# Mutating a minibinder against LptC

The target was LptC from Bacteroidota, a periplasmic component of the lipopolysaccharide export machinery. Its binding site combined a largely hydrophobic helix with an exposed β-strand.

Target sequence: MINLLKNSKQLYAAAILTGCCFLLACENDADKVKDWTKKVIMQEEATDIDSYLSQNGVMKARLKAPKMIRFYADTIYVEFPQTLHVDFYDDSTQIESRLDCRYGKYFESINKVYLRDSVVVITVKGDTLRSPDLWWDQNSKMFYTDKYAIYHGIGKQIYGGKGLTATQDLSSVIFNQPEGTVQMSQNGLPK

Starting binder, 64 residues: MKPLKIRLKNPDHPIVKAIAARYRAAGIPDVEVEIEADGDIVEVTVRSLDNPGDELFIRYRFVN

Predicted starting complex, target first:
């Protein structure tokens, strides 16, 4: 696993969502960390988050959130409890897609982000993916859900009742059990 | 509250070392860390020494 994940994509995923905000917190005293078993949850809070990730001198992602909380529990995780916005950029530093949701949670140990409460992904072409939740795998750079999701494109609307898997730019979307309509200008047959 | 602007780049500083150790544990062993603080606004830049131009920047307001 580690050898396969040395490329720059792994750097982006780990760096953005691990949040350098814990970097100003000293390593906790070992005794205090061990005493956490007294049900005191150690946490660090930050507000007005604005983060950029660049690769080869080119911006690839920008993350914004009003609030971020990092928890030192059995598993370290980071929450964005008051909305999360991400801009994804193409190689020409133009936005290729945007993601918005009301809540995000990064699980550091598995390098995945859980997004929920009105998740919306919109591409530069205007394609839209809407879902009650969405997993964002930082290793594969893929979105997936097992919930009912709605994809809107030009002249089509597809429902993924058993979920879907998609690329970040929505150039590939695979529905588990697709349902939907294809609109024709005169109610003709879809192509 | 007086305006205080601090810039840390010293690799031996405990905060810089803690940040670098976190990236090393994530499989990114050689990073340059720069921290700038102005009151409760903090900016951290982490640059990969192995892959020039790979950079993370984060600005936030510290709470606690």
């Amino acid at each position: 696993m580690i050898n396969l994940l040395k490329n720059s994509k792994q750097l982006y995923a780990a760096a953005i969502l691990t949040g350098c905000c814990f970097l100003l917190a000293c390593e906790n005293d070992a005794d205090k960390v061990k005493d956490w078993t007294k049900k005191v949850i150690m946490q660090e809070e930050a507000t007005d988050i604005d983060s950029y990730l660049s690769q080869n001198g080119v911006m690839k992602a920008r993350l914004k959130a009003p609030k971020m909380i990092r928890f030192y529990a059995d598993t370290i995780y980071v929450e964005f409890p008051q909305t999360l916005h991400v801009d994804f950029y193409d190689d020409s530093t133009q936005i290729e897609s945007r993601l918005d949701c009301r809540y995000g949670k990064y699980f550091e140990s598995i390098n995945k982000v859980y997004l929920r409460d009105s998740v919306v992904v919109i591409t530069v072409k205007g394609d839209t993916l809407r879902s009650p939740d969405l997993w964002w795998d930082q290793n594969s750079k893929m979105f997936y859900t097992d919930k009912y999701a709605i994809y809107h494109g030009i002249g089509k609307q597809i429902y993924g009742g058993k979920g879907l898997t998609a690329t970040q730019d929505l150039s590939s979307v695979i529905f588990n059990q697709p349902e939907g309509t294809v609109q024709m200008s005169q109610n003709g047959l879809p192509k | 509250m007086k305006p205080l602007k601090i810039r840390l780049k010293n690799p031996d500083h405990p905060i810089v070392k803690a940040i670098a150790a976190r990236y090393r544990a994530a499989g990114i062993p050689d990073v340059e860390v720069e921290i700038e603080a102005d009151g409760d606004i903090v900016e951290v830049t982490v640059r990969s020494l192995d892959n020039p131009g790979d950079e993370l920047f984060i600005r936030y307001r510290f709470v606690n």

The binder's last strand paired with the target strand around E45–S54, while its helix lay against the target's L11, A15, L23 and L24. All structures and binding changes here were computed, and none was checked by experiment. Each variant was built on, and compared with, the best design so far, called the working design. Mutated residues always belong to the binder.

## I15V, P52K and N64L

I15 rested against target L24, P52 grazed target N56, and N64 had no steady partner. From what the model said, these mutations likely weakened binding greatly. The binder docked differently, with V15 and L64 touching nothing consistently and K52 brushing target N111 and N139. Shortening I15 may have cost a hydrophobic anchor.

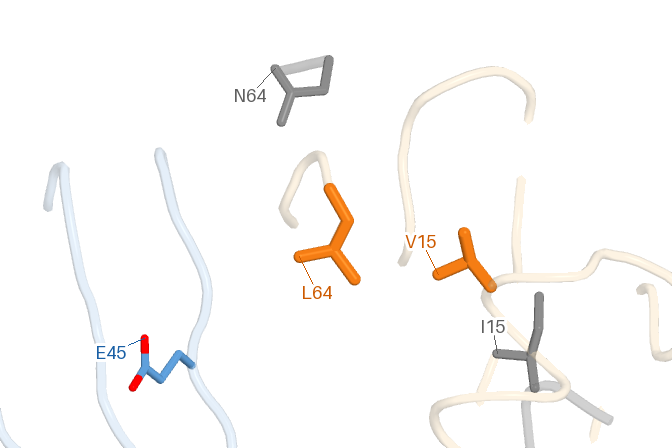
I15V and N64L near target E45, with the old binder overlaid on the new pose, old side chains gray, new ones orange and target residues blue. The close-ups each come from a single predicted structure, whose polar contacts are dashed; the description keeps to bonds found in a majority of the models.

## I35T, R61K and V63M

R61 formed a salt bridge with target D48, V63 lay against target E45 and paired with its backbone, and I35 had no steady contact. As modelled, this variant was probably looser than the working design. K61 kept a backbone bond to target T47 but lost the salt bridge, while M63 touched target E45 and T47 without backbone pairing. Either loss could have loosened the strand's end.

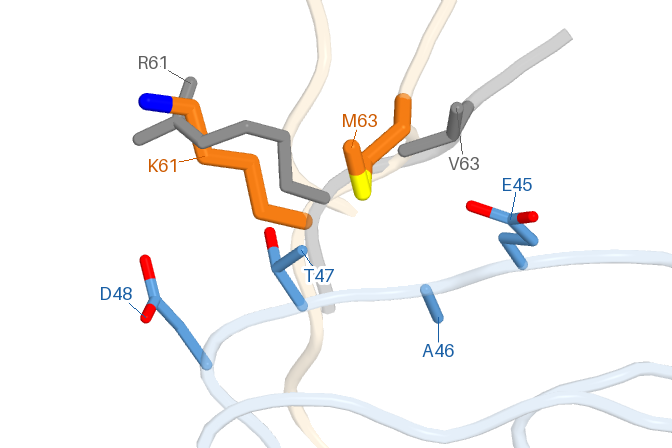
V63M and R61K beside target E45, A46, T47 and D48.

## R22Y, I28Y and E55D

R22 sat near the like-charged target R70, I28 touched target L11, and E55 paired with the backbone of target S54. What followed in the prediction was impaired binding. Y22 hydrogen-bonded to target E108 and D55 kept the pairing, but Y28 found no steady partner. Removing the charge clash evidently did not offset the other changes.

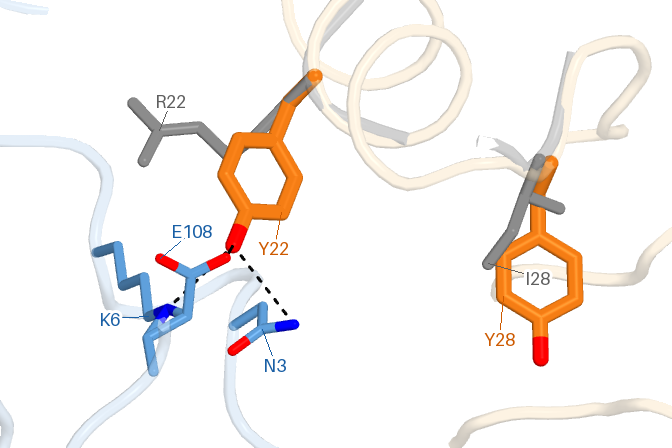
R22Y and I28Y with target N3, K6 and E108, the old binder overlaid on the new pose.

## H13N, I28Q and L49I

Of these three loop residues, only I28 had a steady contact, with target L11. With the mutations installed, the variant was predicted to be a superior binder, and it became the working design.

Q28 merely grazed target E108, and N13 and I49 made no steady contacts, so the benefit was probably indirect. In the shifted pose, binder R22 left target R70 for the oppositely charged E44, and binder N64 paired with the backbone of target E45, extending the shared sheet. Binder D54 and L56 lost some packing.

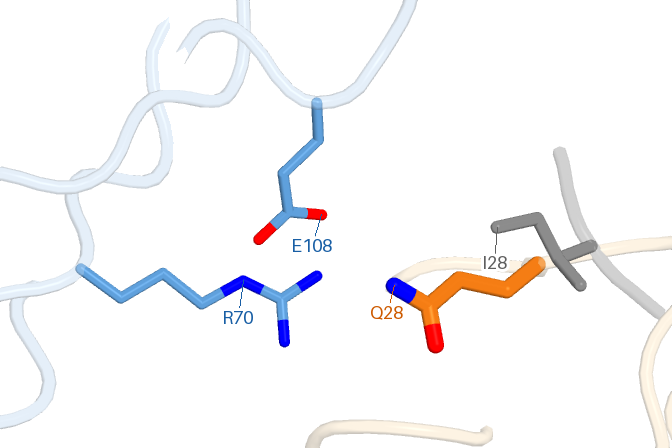
I28Q with target R70 and E108, the old binder overlaid on the new pose.

## E55I, L56R and R59L

E55 and R59 paired with the backbones of target S54 and D50, and L56 nestled against target L53. The variant fell far short of the working design in predicted binding and could not be placed reliably. Neighboring side chains on a strand point opposite ways, so these swaps may have put charge on the hydrophobic face and greasy groups on the polar one.

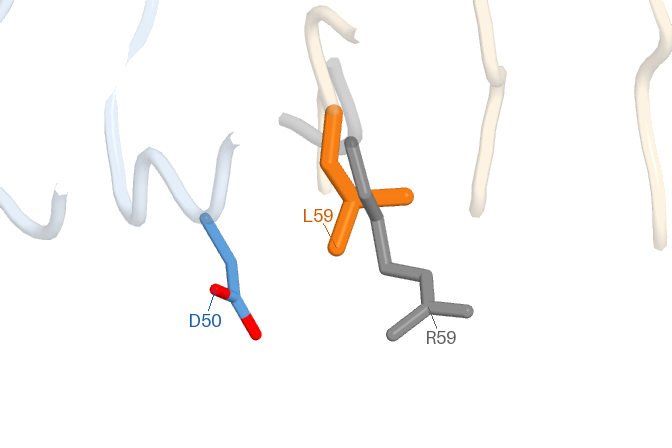
R59L beside target D50, the variant overlaid on the earlier pose.

## D54N and L56D

D54 hydrogen-bonded to the backbone of target N56, and L56 touched target L53. Given these mutations, the model expected greatly diminished binding, and no dependable pose emerged. Aspartate is a poor strand former and costly to bury beside a leucine, though D54N may also have contributed.

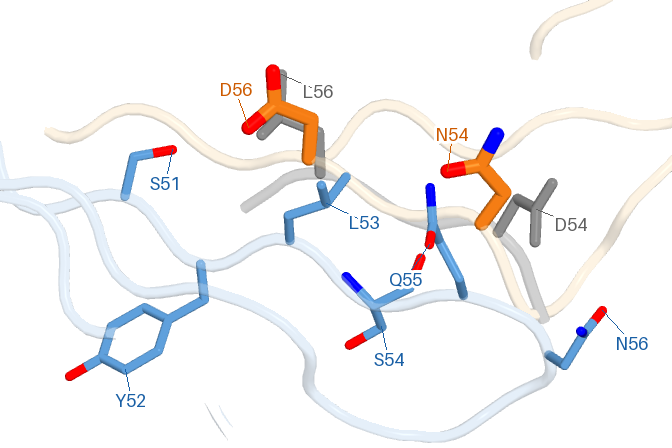
L56D and D54N along target S51–N56, the variant overlaid on the earlier pose.

## Q28I, G53N and E55T

Q28 grazed target E108, G53 made backbone bonds with target N56 and G57, and E55 paired with target S54. These mutations were predicted to reduce binding sharply. In a different pose, I28 met target Q10 and T55 kept its pairing, while N53 pressed against target N56 and G57 but bonded only to G57. Glycine's flexibility and small size may have suited this loop.

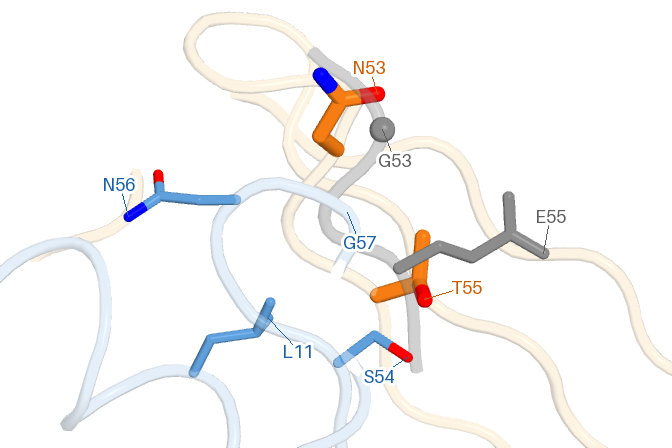
G53N and E55T with target L11, S54, N56 and G57, the old binder overlaid on the new pose.

## D54E, R59T and R61Y

D54, R59 and R61 bonded to the backbones of target N56, D50 and T47, and R61 also bridged to target D48. This variant was computed to be far looser than the working design, and its placement was uncertain. Removing two positive charges opposite the target's aspartates was a plausible cause.

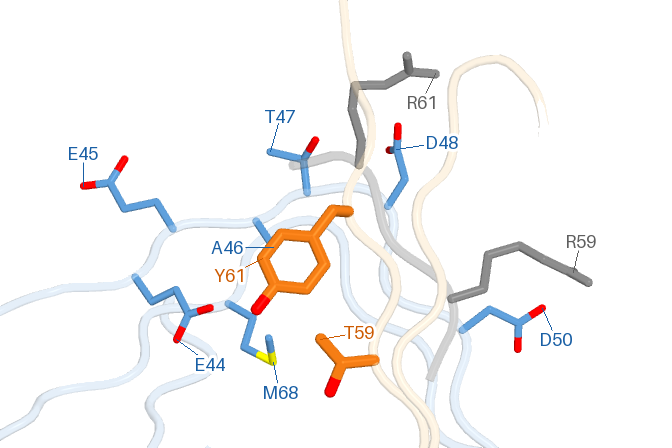
R61Y and R59T near target E44–D48, D50 and M68, the variant overlaid on the earlier pose.

## E55R, F57H and F62M

E55 paired with target S54, F57 lay against target Y52 and bonded to the backbone there, and F62 skimmed target E45. The computed result was weaker binding. R55 and H57 preserved their contacts, and M62 brushed target L23. The shifted binder gained some packing against the target helix but lost the R22 contact with target E44 and the N64 pairing with target E45, which may have mattered more.

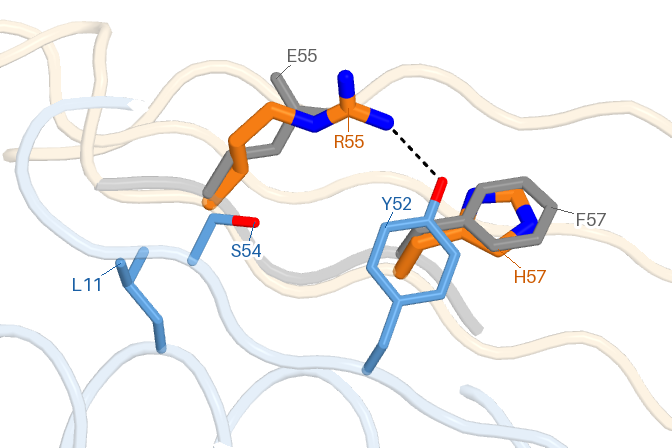
F57H and E55R with target L11, Y52 and S54, the old binder overlaid on the new pose.

## A26L and L56S

A26 touched target Y72 and I76, and L56 touched target L53. With both mutations installed, the binder was predicted to be about equivalent, and the working design stayed unchanged. L26 kept the I76 contact, while S56 only grazed target Y52 and L53. Binder E55 gained a hydrogen bond to target Y52, and binder I58 reached target I49 and M68, perhaps compensating. Position 56 thus seemed to tolerate a small, neutral residue, at least alongside A26L.

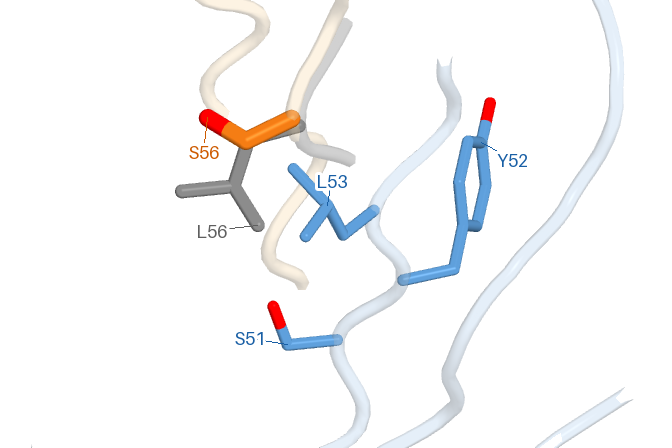
L56S beside target S51, Y52 and L53.

## P52S, D54S and E55W

P52 had no steady partner, while D54 and E55 bonded to the backbones of target N56 and S54. The variant badly underperformed the working design in the prediction, with no trustworthy pose. Losing a rigid proline and adding a bulky tryptophan may have disturbed the loop leading into the strand.

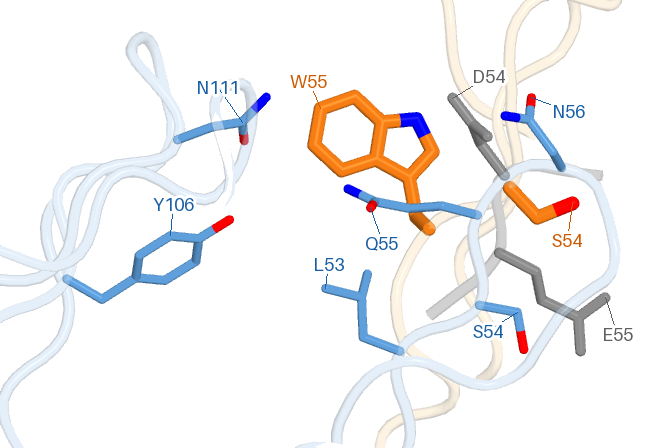
E55W and D54S near target L53–N56, Y106 and N111, the variant overlaid on the earlier pose.

## Q28N and R61L

Q28 lightly touched target E108, and R61 formed its salt bridge with target D48. Here the model expected diminished binding. N28 had no steady contact, and L61 kept the backbone bond to target T47 but could only rest against D48. As with R61K, losing the salt bridge was a likely cost.

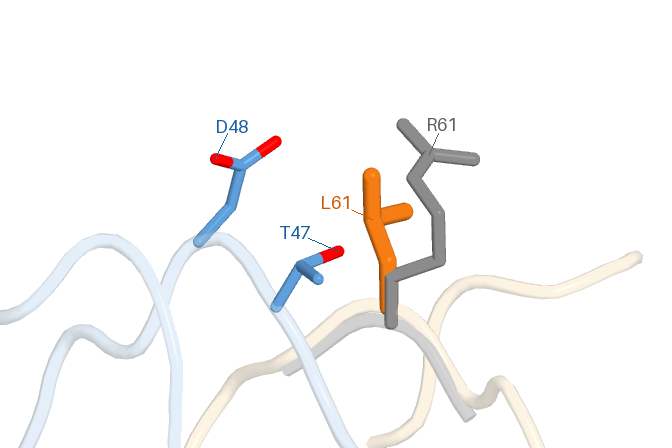
R61L beside target T47 and D48.

## R22M, A26G and F62M

R22 formed a salt bridge with target E44, A26 touched target Y72 and I76, and F62 skimmed target E45. According to the model, these mutations likely weakened binding. M22 moved to target F22, G26 lost its contacts, and M62 still skimmed E45. Binder N64 also came unpaired. The lost bridge, or glycine's tendency to destabilize helices, could have been responsible.

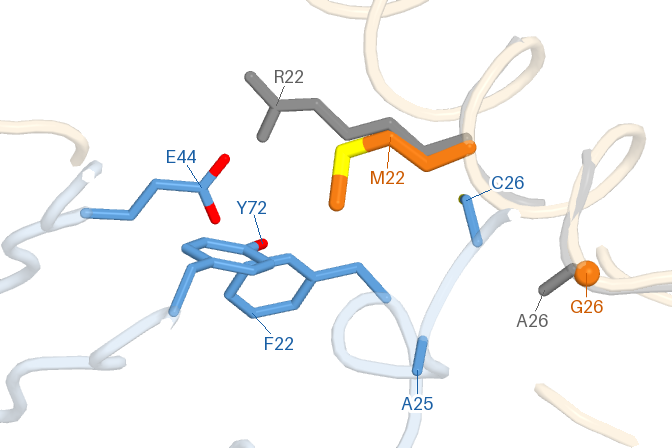
R22M and A26G with target F22, A25, C26, E44 and Y72, the old binder overlaid on the new pose.

## A26E, F57K and V63A

A26 lay against target Y72 and I76, F57 against target Y52, and V63 against target E45 and A46. This variant was expected to be looser than the working design. K57 retained its contacts, but E26 had no steady partner and A63 only brushed E45. Positions 63 and 64 both lost their backbone pairing, suggesting that the strand's end frayed without the strand-favoring valine.

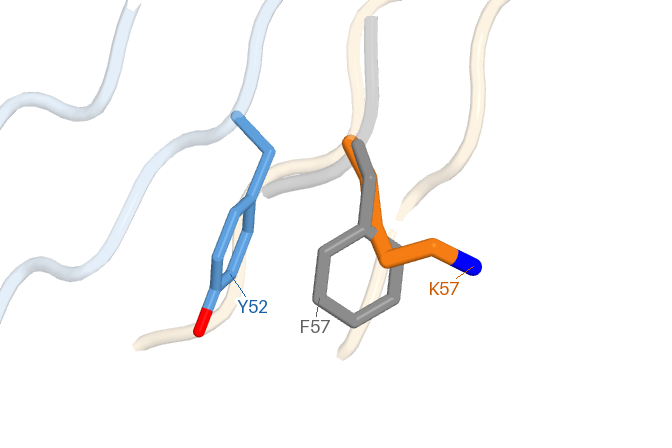
F57K beside target Y52, the old binder overlaid on the new pose.

## E55L, R61M and V63I

E55, R61 and V63 paired with target S54, T47 and E45, and R61 also bridged to target D48. The predicted consequence was severe impairment, and the model could not settle on a pose. Although V63I was conservative, the other two mutations stripped charges from the strand's polar face, which may explain the loss.

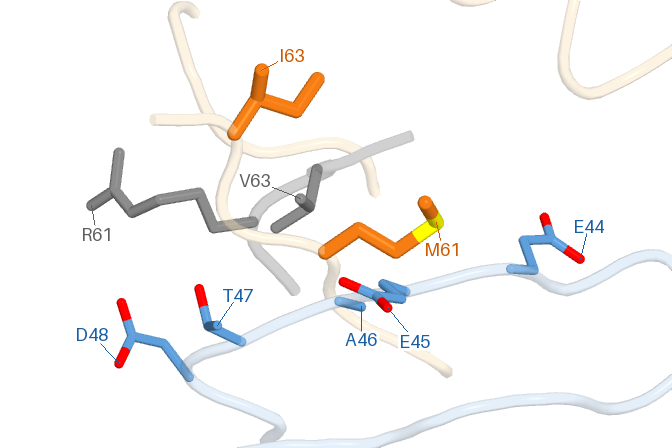
R61M and V63I along target E44–D48, the variant overlaid on the earlier pose.

## Q28E and R59K

Q28 grazed target E108, and R59 paired with the backbone of target D50. With these mutations, the binder was predicted to bind more tightly and became the working design. E28 brushed target L11 and A15, while K59 kept both the pairing and a positive charge opposite D50. Binder N64 gained another hydrogen bond to the backbone of target E45, perhaps securing the strand's end. Neither mutation could be credited alone.

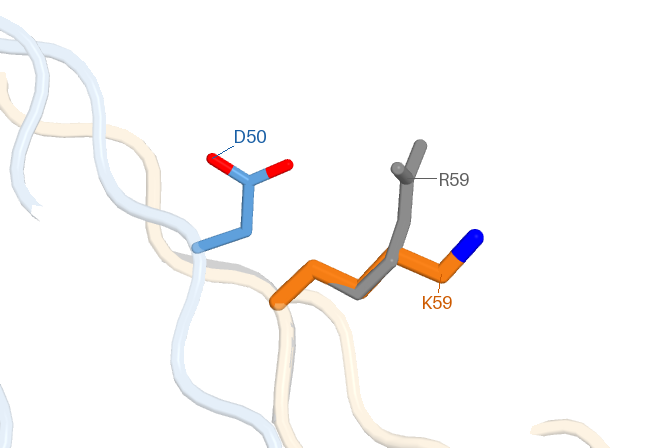
R59K beside target D50, the old binder overlaid on the new pose.

## What this target wants from a binder

The best design carried H13N, I28E, L49I and R59K. It had a confidently modelled interface and was predicted to bind far better than the start.

Final binder: MKPLKIRLKNPDNPIVKAIAARYRAAGEPDVEVEIEADGDIVEVTVRSIDNPGDELFIKYRFVN

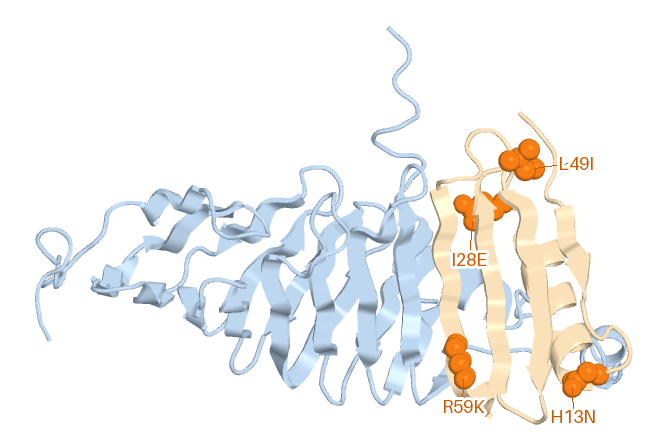
The final complex, with the target pale blue, the binder pale orange and side chains that differ from the start as orange spheres.

The predictions favored a long strand pairing, running from binder G53 at target N56 and G57 to binder N64 at target E45. Binder L56, I58 and Y60 supplied a hydrophobic face against target I16, L53, S51, A46 and I49, while binder Y23 met the target helix at G19. On the strand's other face, the favored residues were glutamate at 55, phenylalanine at 57 against target Y52, lysine at 59 opposite target D50, arginine at 61 for target D48, and valine at 63. Ahead of the strand pairing's core, the predictions favored keeping G53 and D54, and both improvements included glutamine or glutamate at loop position 28.

Because mutations always came in groups, these preferences remain inferences. The predictions argued against charge at binder position 56, hydrophobic replacements at 55, 59 or 61, and changes that broke the R61 salt bridge or unpaired the end of the strand.